Q: The target is the ribosomal silencing factor RsfS from Pseudomonadota: MNTEQLLILVEKVLDEKKAKDIKILDVRHLSSITDFMIVASGNTDRQVNALTQHVIQQAKIHGHQPLGEEGSQVGEWALVDLGDIIVHVMQPRIRDFYQLEKLWNDMDKETLFQSAAG

The starting binder is this nanobody, numbered sequentially: QLQLQESGPGLVKPSETLSLTCTVSGGLRLYISLGWSWIRQPPGKGLEWIGHIIIFFGTNYNPSLKNRVTISVDTSKNQFSLKLSSVTAADTAVYYCARFPFLGPELDSRGQGTLVTVSS

Here is the predicted structure of the unmutated complex.
């Protein structure tokens, strides 16, 4: 499954399971670490966990083994590393409390990603 | 298990820059984790949030420190750093690095802490 197909799959899974405020960010020009980030919200810890697990399950069914997952047990802010796509699922209060939309708009890309490359 | 270890000088002179490094090991790739924070505890006081960096999203700083603080990441070394300029005795504290957001009482979600004393 190529990256575009994986984006479509993940967005579809999140939408079908009633995730809110789905945003897709193209980060290819920022770093070679990943190509896209998907941010979505679930209203409860159970919904955040369920959304996260459905993304994992659907990725596996389509032959795309996730590289890792964090935070789904607590269900406040979870992530799934799919390699070319990193999926974040969080409760709306977490997005608002940490002002993620503001950080998004104020991001200094050079200070965010530094390497030891000379 | 995720492990965080603070390092840097324990003594800094007034007006100089405090510089600390946190080395992250044993977990997901640093650049794909939720984020990383610096926190401090002055003697006899509660914890004070300094700031955090969220990979790909940017930094956010405590407004009271905003003009003096810089947090940066070196993904090639799995390290993130704190610089706090123009220090005074009020900046004497135990400094901790931590995973952001602070998701619970996991043993390795915060480092052991390092005391930094600002003194002549």
């Amino acid at each position: 499954m190529n990256t575009e197909q994986l984006l479509i799959l993940v967005e579809k899974v999140l939408d079908e399971k009633k995730a809110k405020d789905i945003k897709i960010l193209d980060v290819r020009h920022l770093s070679s670490i990943t190509d896209f980030m998907i941010v979505a919200s679930g209203n409860t810890d159970r919904q955040v966990n369920a959304l996260t697990q459905h993304v994992i399950q659907q990725a596996k069914i389509h032959g795309h083994q996730p590289l890792g997952e964090e935070g789904s047990q607590v269900g406040e802010w979870a992530l799934v590393d799919l390699g070319d796509i990193i999926v974040h699922v969080m409760q709306p209060r977490i997005r608002d409390f940490y002002q993620l939309e503001k950080l998004w708009n104020d991001m200094d890309k050079e200070t965010l990603f530094q390497s030891a490359a000379g | 298990q995720l492990q965080l270890q603070e390092s840097g000088p324990g003594l800094v002179k007034p007006s100089e820059t405090l510089s600390l490094t946190c080395t992250v090991s044993g977990g997901l790739r640093l650049y794909i984790s939720l984020g990383w924070s610096w926190i401090r505890q002055p003697p006899g006081k509660g914890l004070e949030w300094i700031g955090h960096i969220i990979i790909f999203f940017g930094t956010n700083y405590n407004p009271s420190l905003k003009n003096r603080v810089t947090i940066s990441v070196d993904t090639s070394k799995n390290q993130f750093s704190l610089k706090l300029s123009s220090v005074t005795a009020a900046d004497t504290a135990v400094y901790y690095c931590a995973r952001f957001p602070f998701l619970g009482p996991e043993l390795d979600s915060r480092g052991q802490g390092t005391l930094v004393t600002v003194s002549s």

A: All structures and binding effects here are model predictions, so experiments might show otherwise.

Q: Does Gly35Val + Phe57Leu + Phe102Pro leave the binder's affinity intact?

A: No, predicted affinity actually increases, and this becomes the template. In CDR1, Val35 meets target Trp77 and Tyr98, where glycine had no stable contact. In CDR2, Leu57 keeps target Trp104 but trades Met37, Val39 and His88 for Leu103 and Met107. Binder position 102 stays unengaged. The pose shifts, and binder Ile32 gains a backbone hydrogen bond to target His88, so no single mutation can take credit.

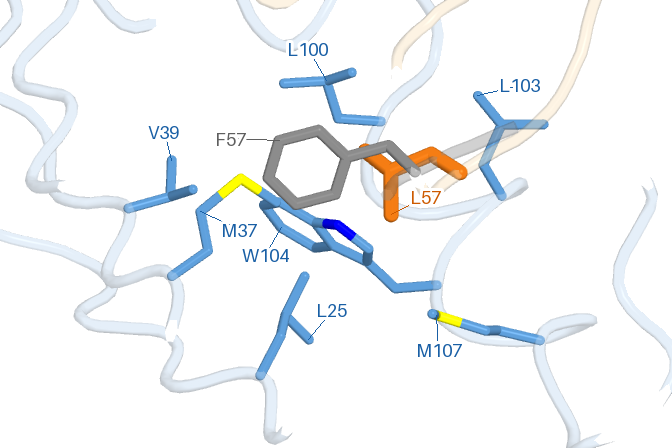
Phe57Leu, with the old side chain gray, the new one orange, and target residues including Met37, Leu103 and Trp104 blue. Here and below, any dashes link polar atoms that lie close in one sampled model; the text goes by what most predictions agree on, which may be fewer bonds.

Q: Describe how the Tyr31Ala + Ile32Ala variant binds compared with the template.

A: It is predicted to bind more tightly, and both mutations are kept. Ala31 retains target Ile33 while releasing Thr34 and Ile86. Ala32 leaves target Leu79 but keeps Asp81 and the His88 bond. Smaller side chains may let neighbors settle, since binder framework residue Thr75 gains a hydrogen bond to target Ser31.

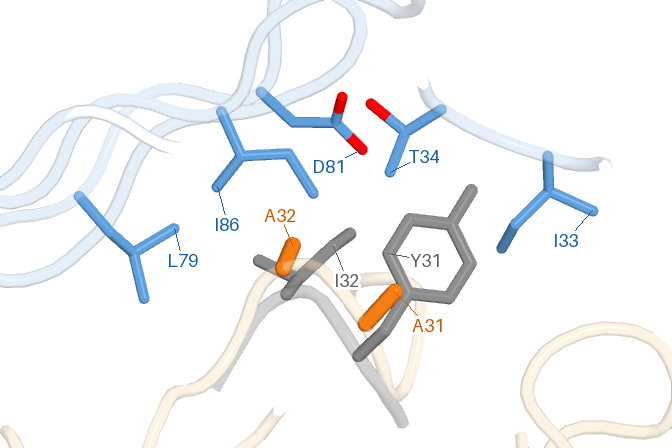
Tyr31Ala + Ile32Ala beside target Ile33, Thr34, Leu79, Asp81 and Ile86.

Q: Leu34Gln + Asn60Ile: good or bad idea for binding?

A: Bad idea; predicted binding drops sharply. Leu34 rested against target Met37, Trp77 and His88, while binder Asn60 only grazed target Tyr98. A polar amide may suit that largely hydrophobic patch poorly, but the variant cannot be placed reliably enough to tell.

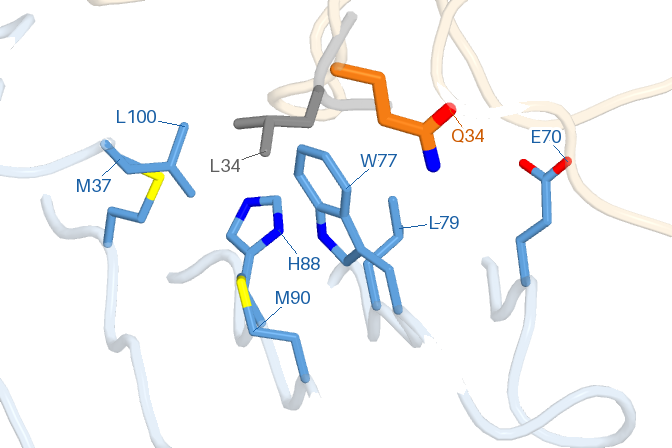
Leu34Gln with target Met37, Trp77 and His88.

Q: Does Arg29Lys + Phe56Leu + Leu103Tyr leave affinity intact?

A: No, computed affinity falls steeply. Arg29 formed a salt bridge with target Asp81 and hydrogen bonds to the Ile33 and Gly83 backbones. Lysine holds none of these, suggesting that charge alone cannot replace arginine's branched tip. Leu56 loses target Thr34, and Tyr103 in CDR3 finds target Ile94 and Phe97.

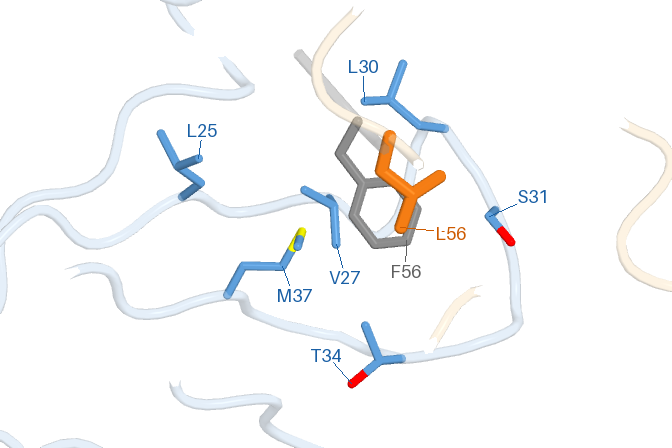
Phe56Leu among target Val27, Leu30, Ser31, Thr34 and Met37.

Q: How does Ala31Val + Leu103Gly bind compared with the template?

A: More tightly, by prediction, so it becomes the template. Val31 adds target Thr34 to its Ile33 contact, plausibly filling space that alanine leaves open. Binder Leu103 only brushed the surface around target Trp77, so glycine sacrifices little packing.

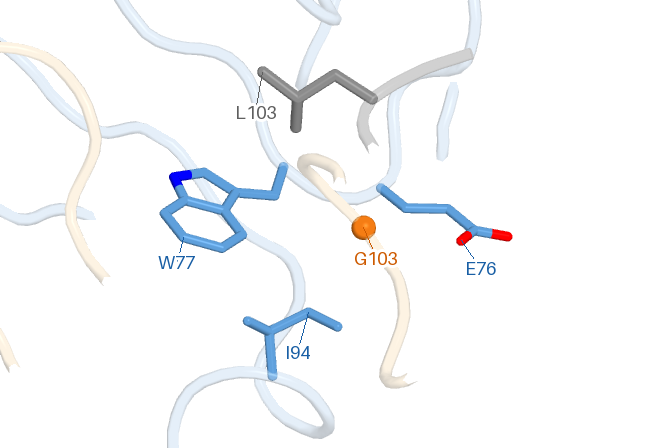
Leu103Gly near target Glu76, Trp77 and Ile94, with the old binder laid onto the new pose.

Q: Is Leu34Ile + Arg99Lys a good or bad idea?

A: Bad; modelled binding drops. Lys99 preserves the salt bridge to target Glu70, but binder Ile34 loses target Met37, and binder Leu28 leaves target Gly68, Glu70 and Leu79. Even these conservative mutations appear to unsettle CDR1.

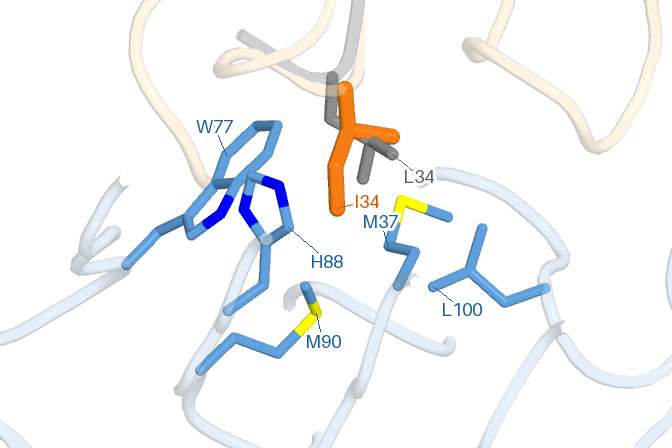
Leu34Ile beside target Met37, Trp77 and His88.

Q: Is affinity intact after Phe56Tyr + Gly104Asn?

A: No, it is predicted to drop greatly. Tyr56 hydrogen-bonds to target Ser31 but loses Met37, and binder Thr75 loses its own bond to that serine. Asn104 gains a bond to the target's Trp77 backbone. The added hydroxyl may simply exchange one hydrogen bond for another while disturbing packing.

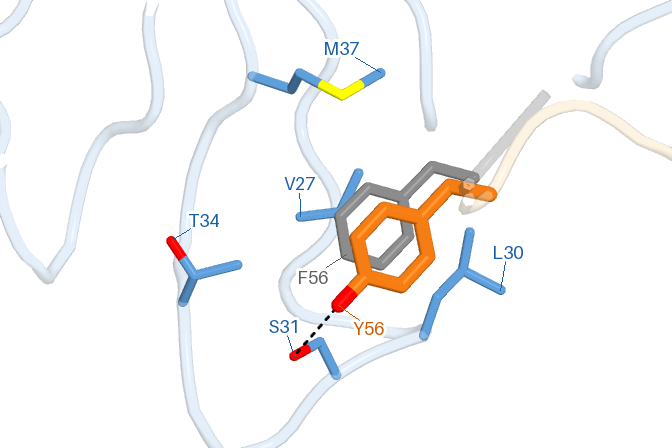
Phe56Tyr with target Val27, Leu30, Ser31, Thr34 and Met37.

Q: Describe how Val31Ile + Ala32Leu + Leu34Val compares with the template.

A: It is expected to bind far more weakly. Ile31 loses target Ile33 and Thr34. Leu32 takes up target Ile33, abandoning Asp81 and the His88 bond, and binder Val34 merely skims target Leu79. Added bulk may push the loop out of register.

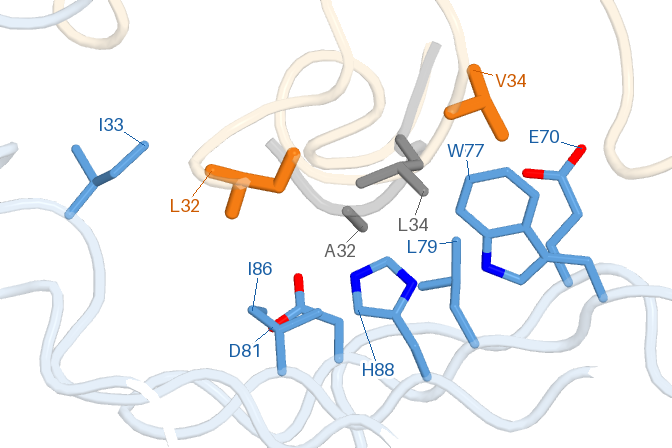
Ala32Leu + Leu34Val near target Ile33, Leu79, Asp81 and His88.

Q: Val31Gly + Ala32Val: good idea or bad?

A: Bad, with a large fall in predicted binding. Gly31 gives up the packing against target Ile33 and Thr34, a plausible cost. Val32 keeps alanine's contacts and adds target Leu79 and Ile86, which does not rescue the pair.

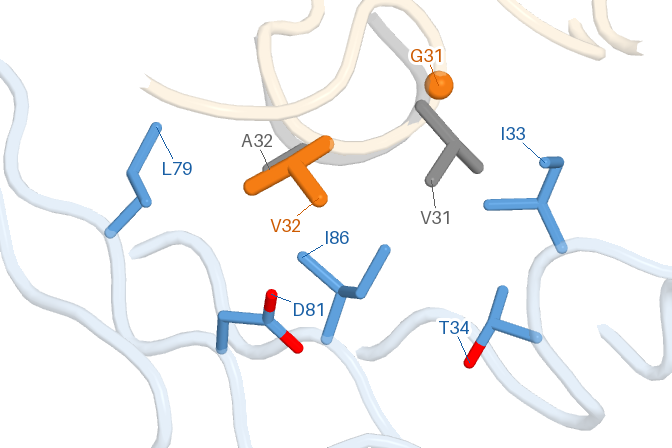
Val31Gly + Ala32Val with target Ile33, Thr34, Leu79 and Ile86.

Q: Does Leu28Trp + Arg29Tyr + Pro105His preserve affinity?

A: No, computed affinity is much lower. Trp28 stays on target Gly68 and Leu79, and binder position 105 remains unengaged. Tyr29 hardly reaches target Asp81, forfeiting arginine's salt bridge and hydrogen bonds, and binder Ala32 loses its bond to target His88. Those missing polar links probably matter.

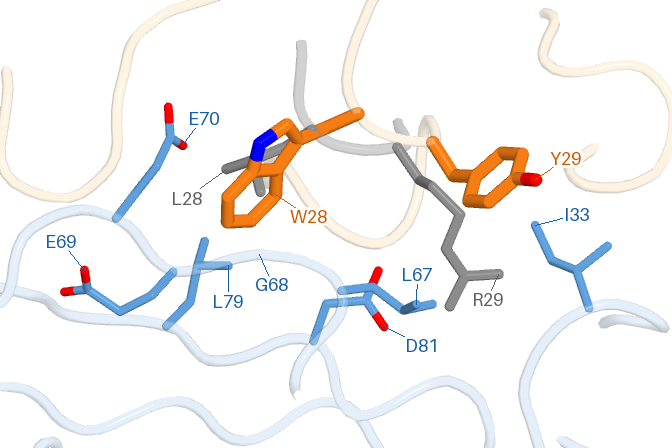
Leu28Trp + Arg29Tyr beside target Gly68, Glu70, Leu79 and Asp81.

Q: How does the Leu57Phe + Gly104His variant bind relative to the template?

A: More weakly, in the prediction. Phe57 exchanges target Met37 and Met107 for Val39 and Leu100, while binder His104 finds no lasting partner. Other contacts appear, including a backbone bond from binder Val73 to target Leu112, so the contacts do not readily explain the decline.

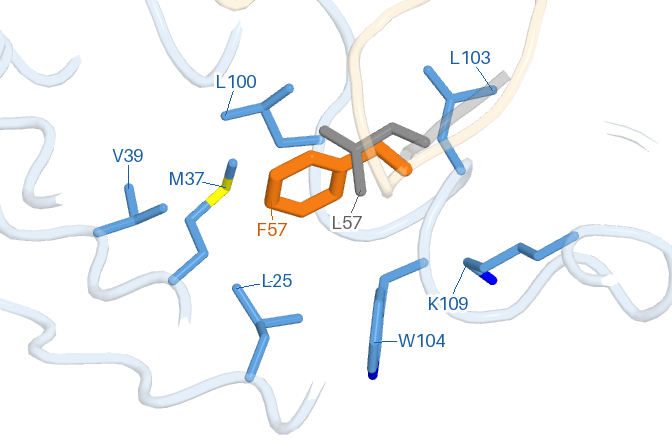
Leu57Phe among target Leu25, Met37, Val39, Leu100 and Trp104.

Q: Good or bad for binding: Arg29Asn + Leu34Tyr + Pro102Thr?

A: Bad; predicted binding falls heavily, and no trustworthy pose emerges. In the template, binder Leu34 and Pro102 both lean on target Trp77, and binder Arg29 pairs with target Asp81. Neutral asparagine cannot form that salt bridge, though any of the mutations could contribute.

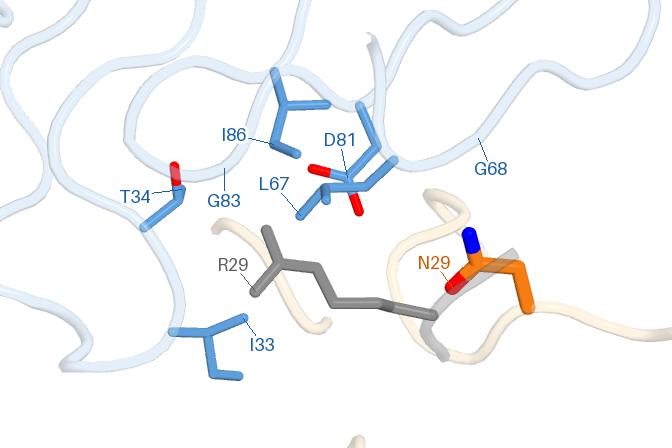
Arg29Asn with target Ile33, Asp81 and Gly83.

Q: Does Val35Trp + Gly103His leave affinity intact?

A: No, modelled affinity drops. Trp35 touches target Trp77 and Tyr98 as valine did, but binder His52 and Ile54 both lose that tyrosine, suggesting that the large ring crowds them out. Binder His103, like glycine, makes only glancing contact.

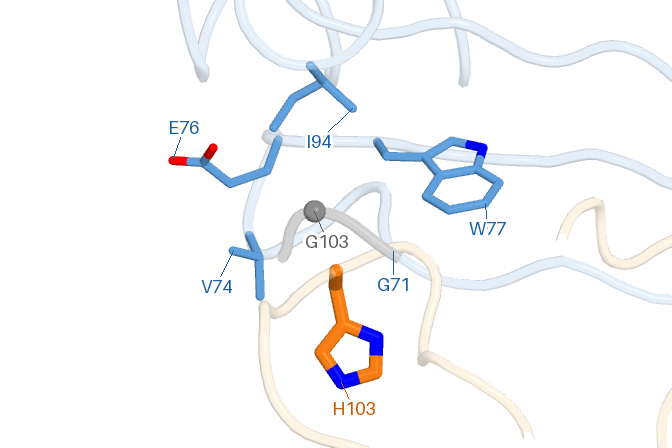
Gly103His near target Val74, Glu76 and Trp77.

Q: Describe binding for Ala32Phe + Pro101Tyr + Gly104Tyr against the template.

A: It is predicted to be far weaker. The CDR3 tyrosines add contacts, Tyr101 with target Glu70, Gly71 and Trp77, and Tyr104 with target Val74. However, Phe32 trades target Asp81 and the His88 bond for Ile33 and Ile86. Disruption of CDR1 may outweigh the gains.

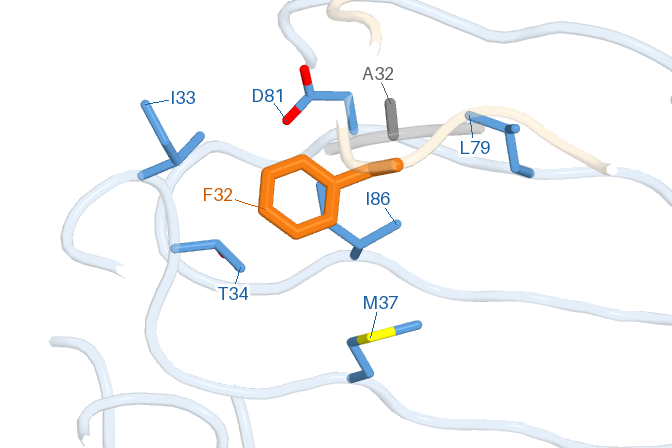
Ala32Phe beside target Ile33, Asp81 and Ile86.

Q: Ser33Gly + Leu34Gly + Ile55Val: good or bad idea?

A: Good idea; predicted affinity rises, making this the template. Gly34 surrenders leucine's packing on target Met37, Trp77 and His88, while binder positions 33 and 55 remain marginal. Binder Leu28 also loses its packing, but in CDR2, Ile54 gains target Trp77 and Leu57 gains target Val39 and His88. The glycines may provide room and flexibility for CDR2 to move in.

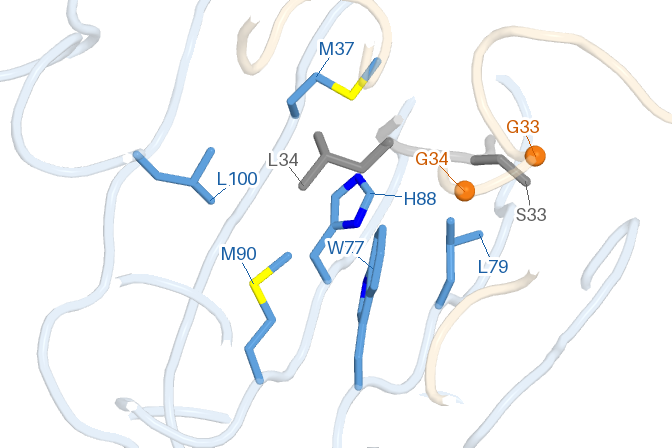
Ser33Gly + Leu34Gly with target Met37, Trp77, Leu79 and His88.

Q: Does affinity hold with Val35Ile + Arg99Asp?

A: No, it is computed to fall sharply. Asp99 replaces a salt bridge to target Glu70 with a nearby like charge, which probably repels. Ile35 keeps target Trp77 and Tyr98, but binder Ile54 loses both, again hinting at crowding.

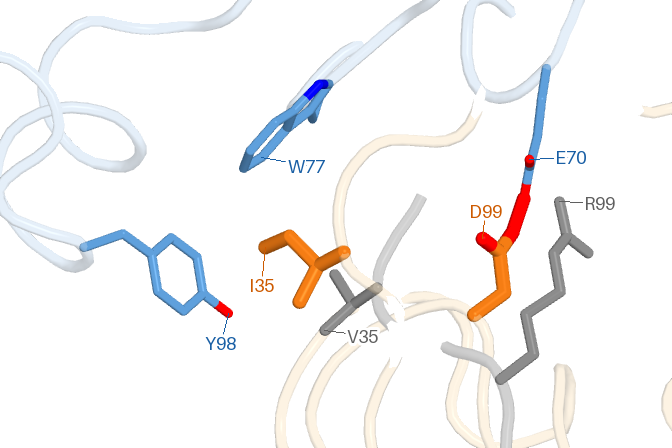
Val35Ile + Arg99Asp beside target Glu70, Trp77 and Tyr98.

Q: How does Gly33Tyr + Phe56Tyr + Gly103Trp bind compared with the template?

A: Much more weakly, by prediction. Tyr33 gains packing on target Glu70 and Leu79. Trp103 reaches target Glu70, Gly71 and Val74 but loses glycine's backbone bond with Trp77. Tyr56 again bonds to target Ser31 as binder Thr75 lets go. The new contacts seemingly fail to repay those displaced.

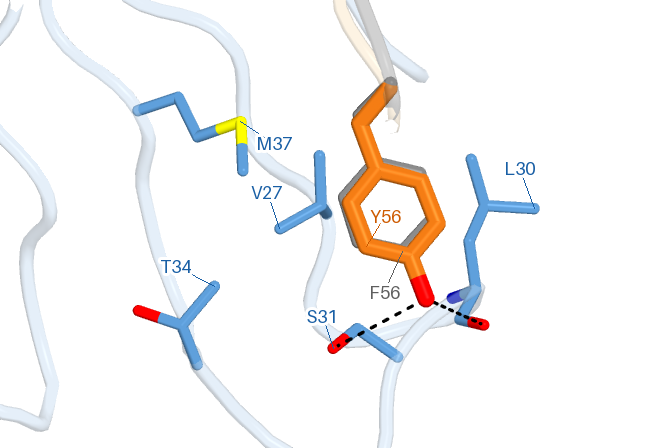
Phe56Tyr among target Val27, Leu30, Ser31 and Met37.

Q: Which design comes out best overall?

A: The one carrying Tyr31Val + Ile32Ala + Ser33Gly + Leu34Gly + Gly35Val + Ile55Val + Phe57Leu + Phe102Pro + Leu103Gly. It has a confidently modelled interface and is predicted to bind far better than the start.

Its sequence is: QLQLQESGPGLVKPSETLSLTCTVSGGLRLVAGGVWSWIRQPPGKGLEWIGHIIVFLGTNYNPSLKNRVTISVDTSKNQFSLKLSSVTAADTAVYYCARFPPGGPELDSRGQGTLVTVSS

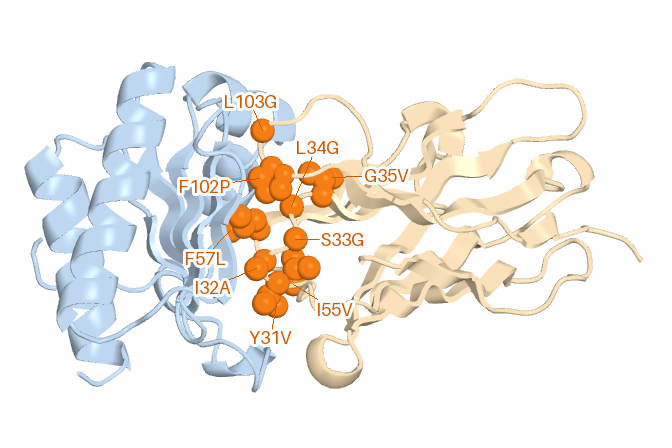
The final complex, with the target pale blue, the binder pale orange, and side chains that differ from the start as orange spheres.

Q: What does this target want from a binder?

A: Every trial combines mutations, so individual preferences are inferences. The predictions favor arginine at binder position 29 for target Asp81, and a positive charge at binder 99 for target Glu70.

They also favor well-fitted hydrophobic side chains on the binder: Val31 against target Ile33 and Thr34, Val35 and Ile54 against target Trp77 and Tyr98, and Phe56 and Leu57 around target Met37. Small residues at binder 32 to 34 seem to let the loops seat. Binder Pro102 and Gly103 meet target Trp77, and binder Thr75 hydrogen-bonds to target Ser31.

The predictions disfavor replacing binder Arg29, enlarging Ala32 or Val35, adding a hydroxyl to Phe56, or placing an acid at 99. Extra contacts from bulky residues tend not to pay when they displace existing ones.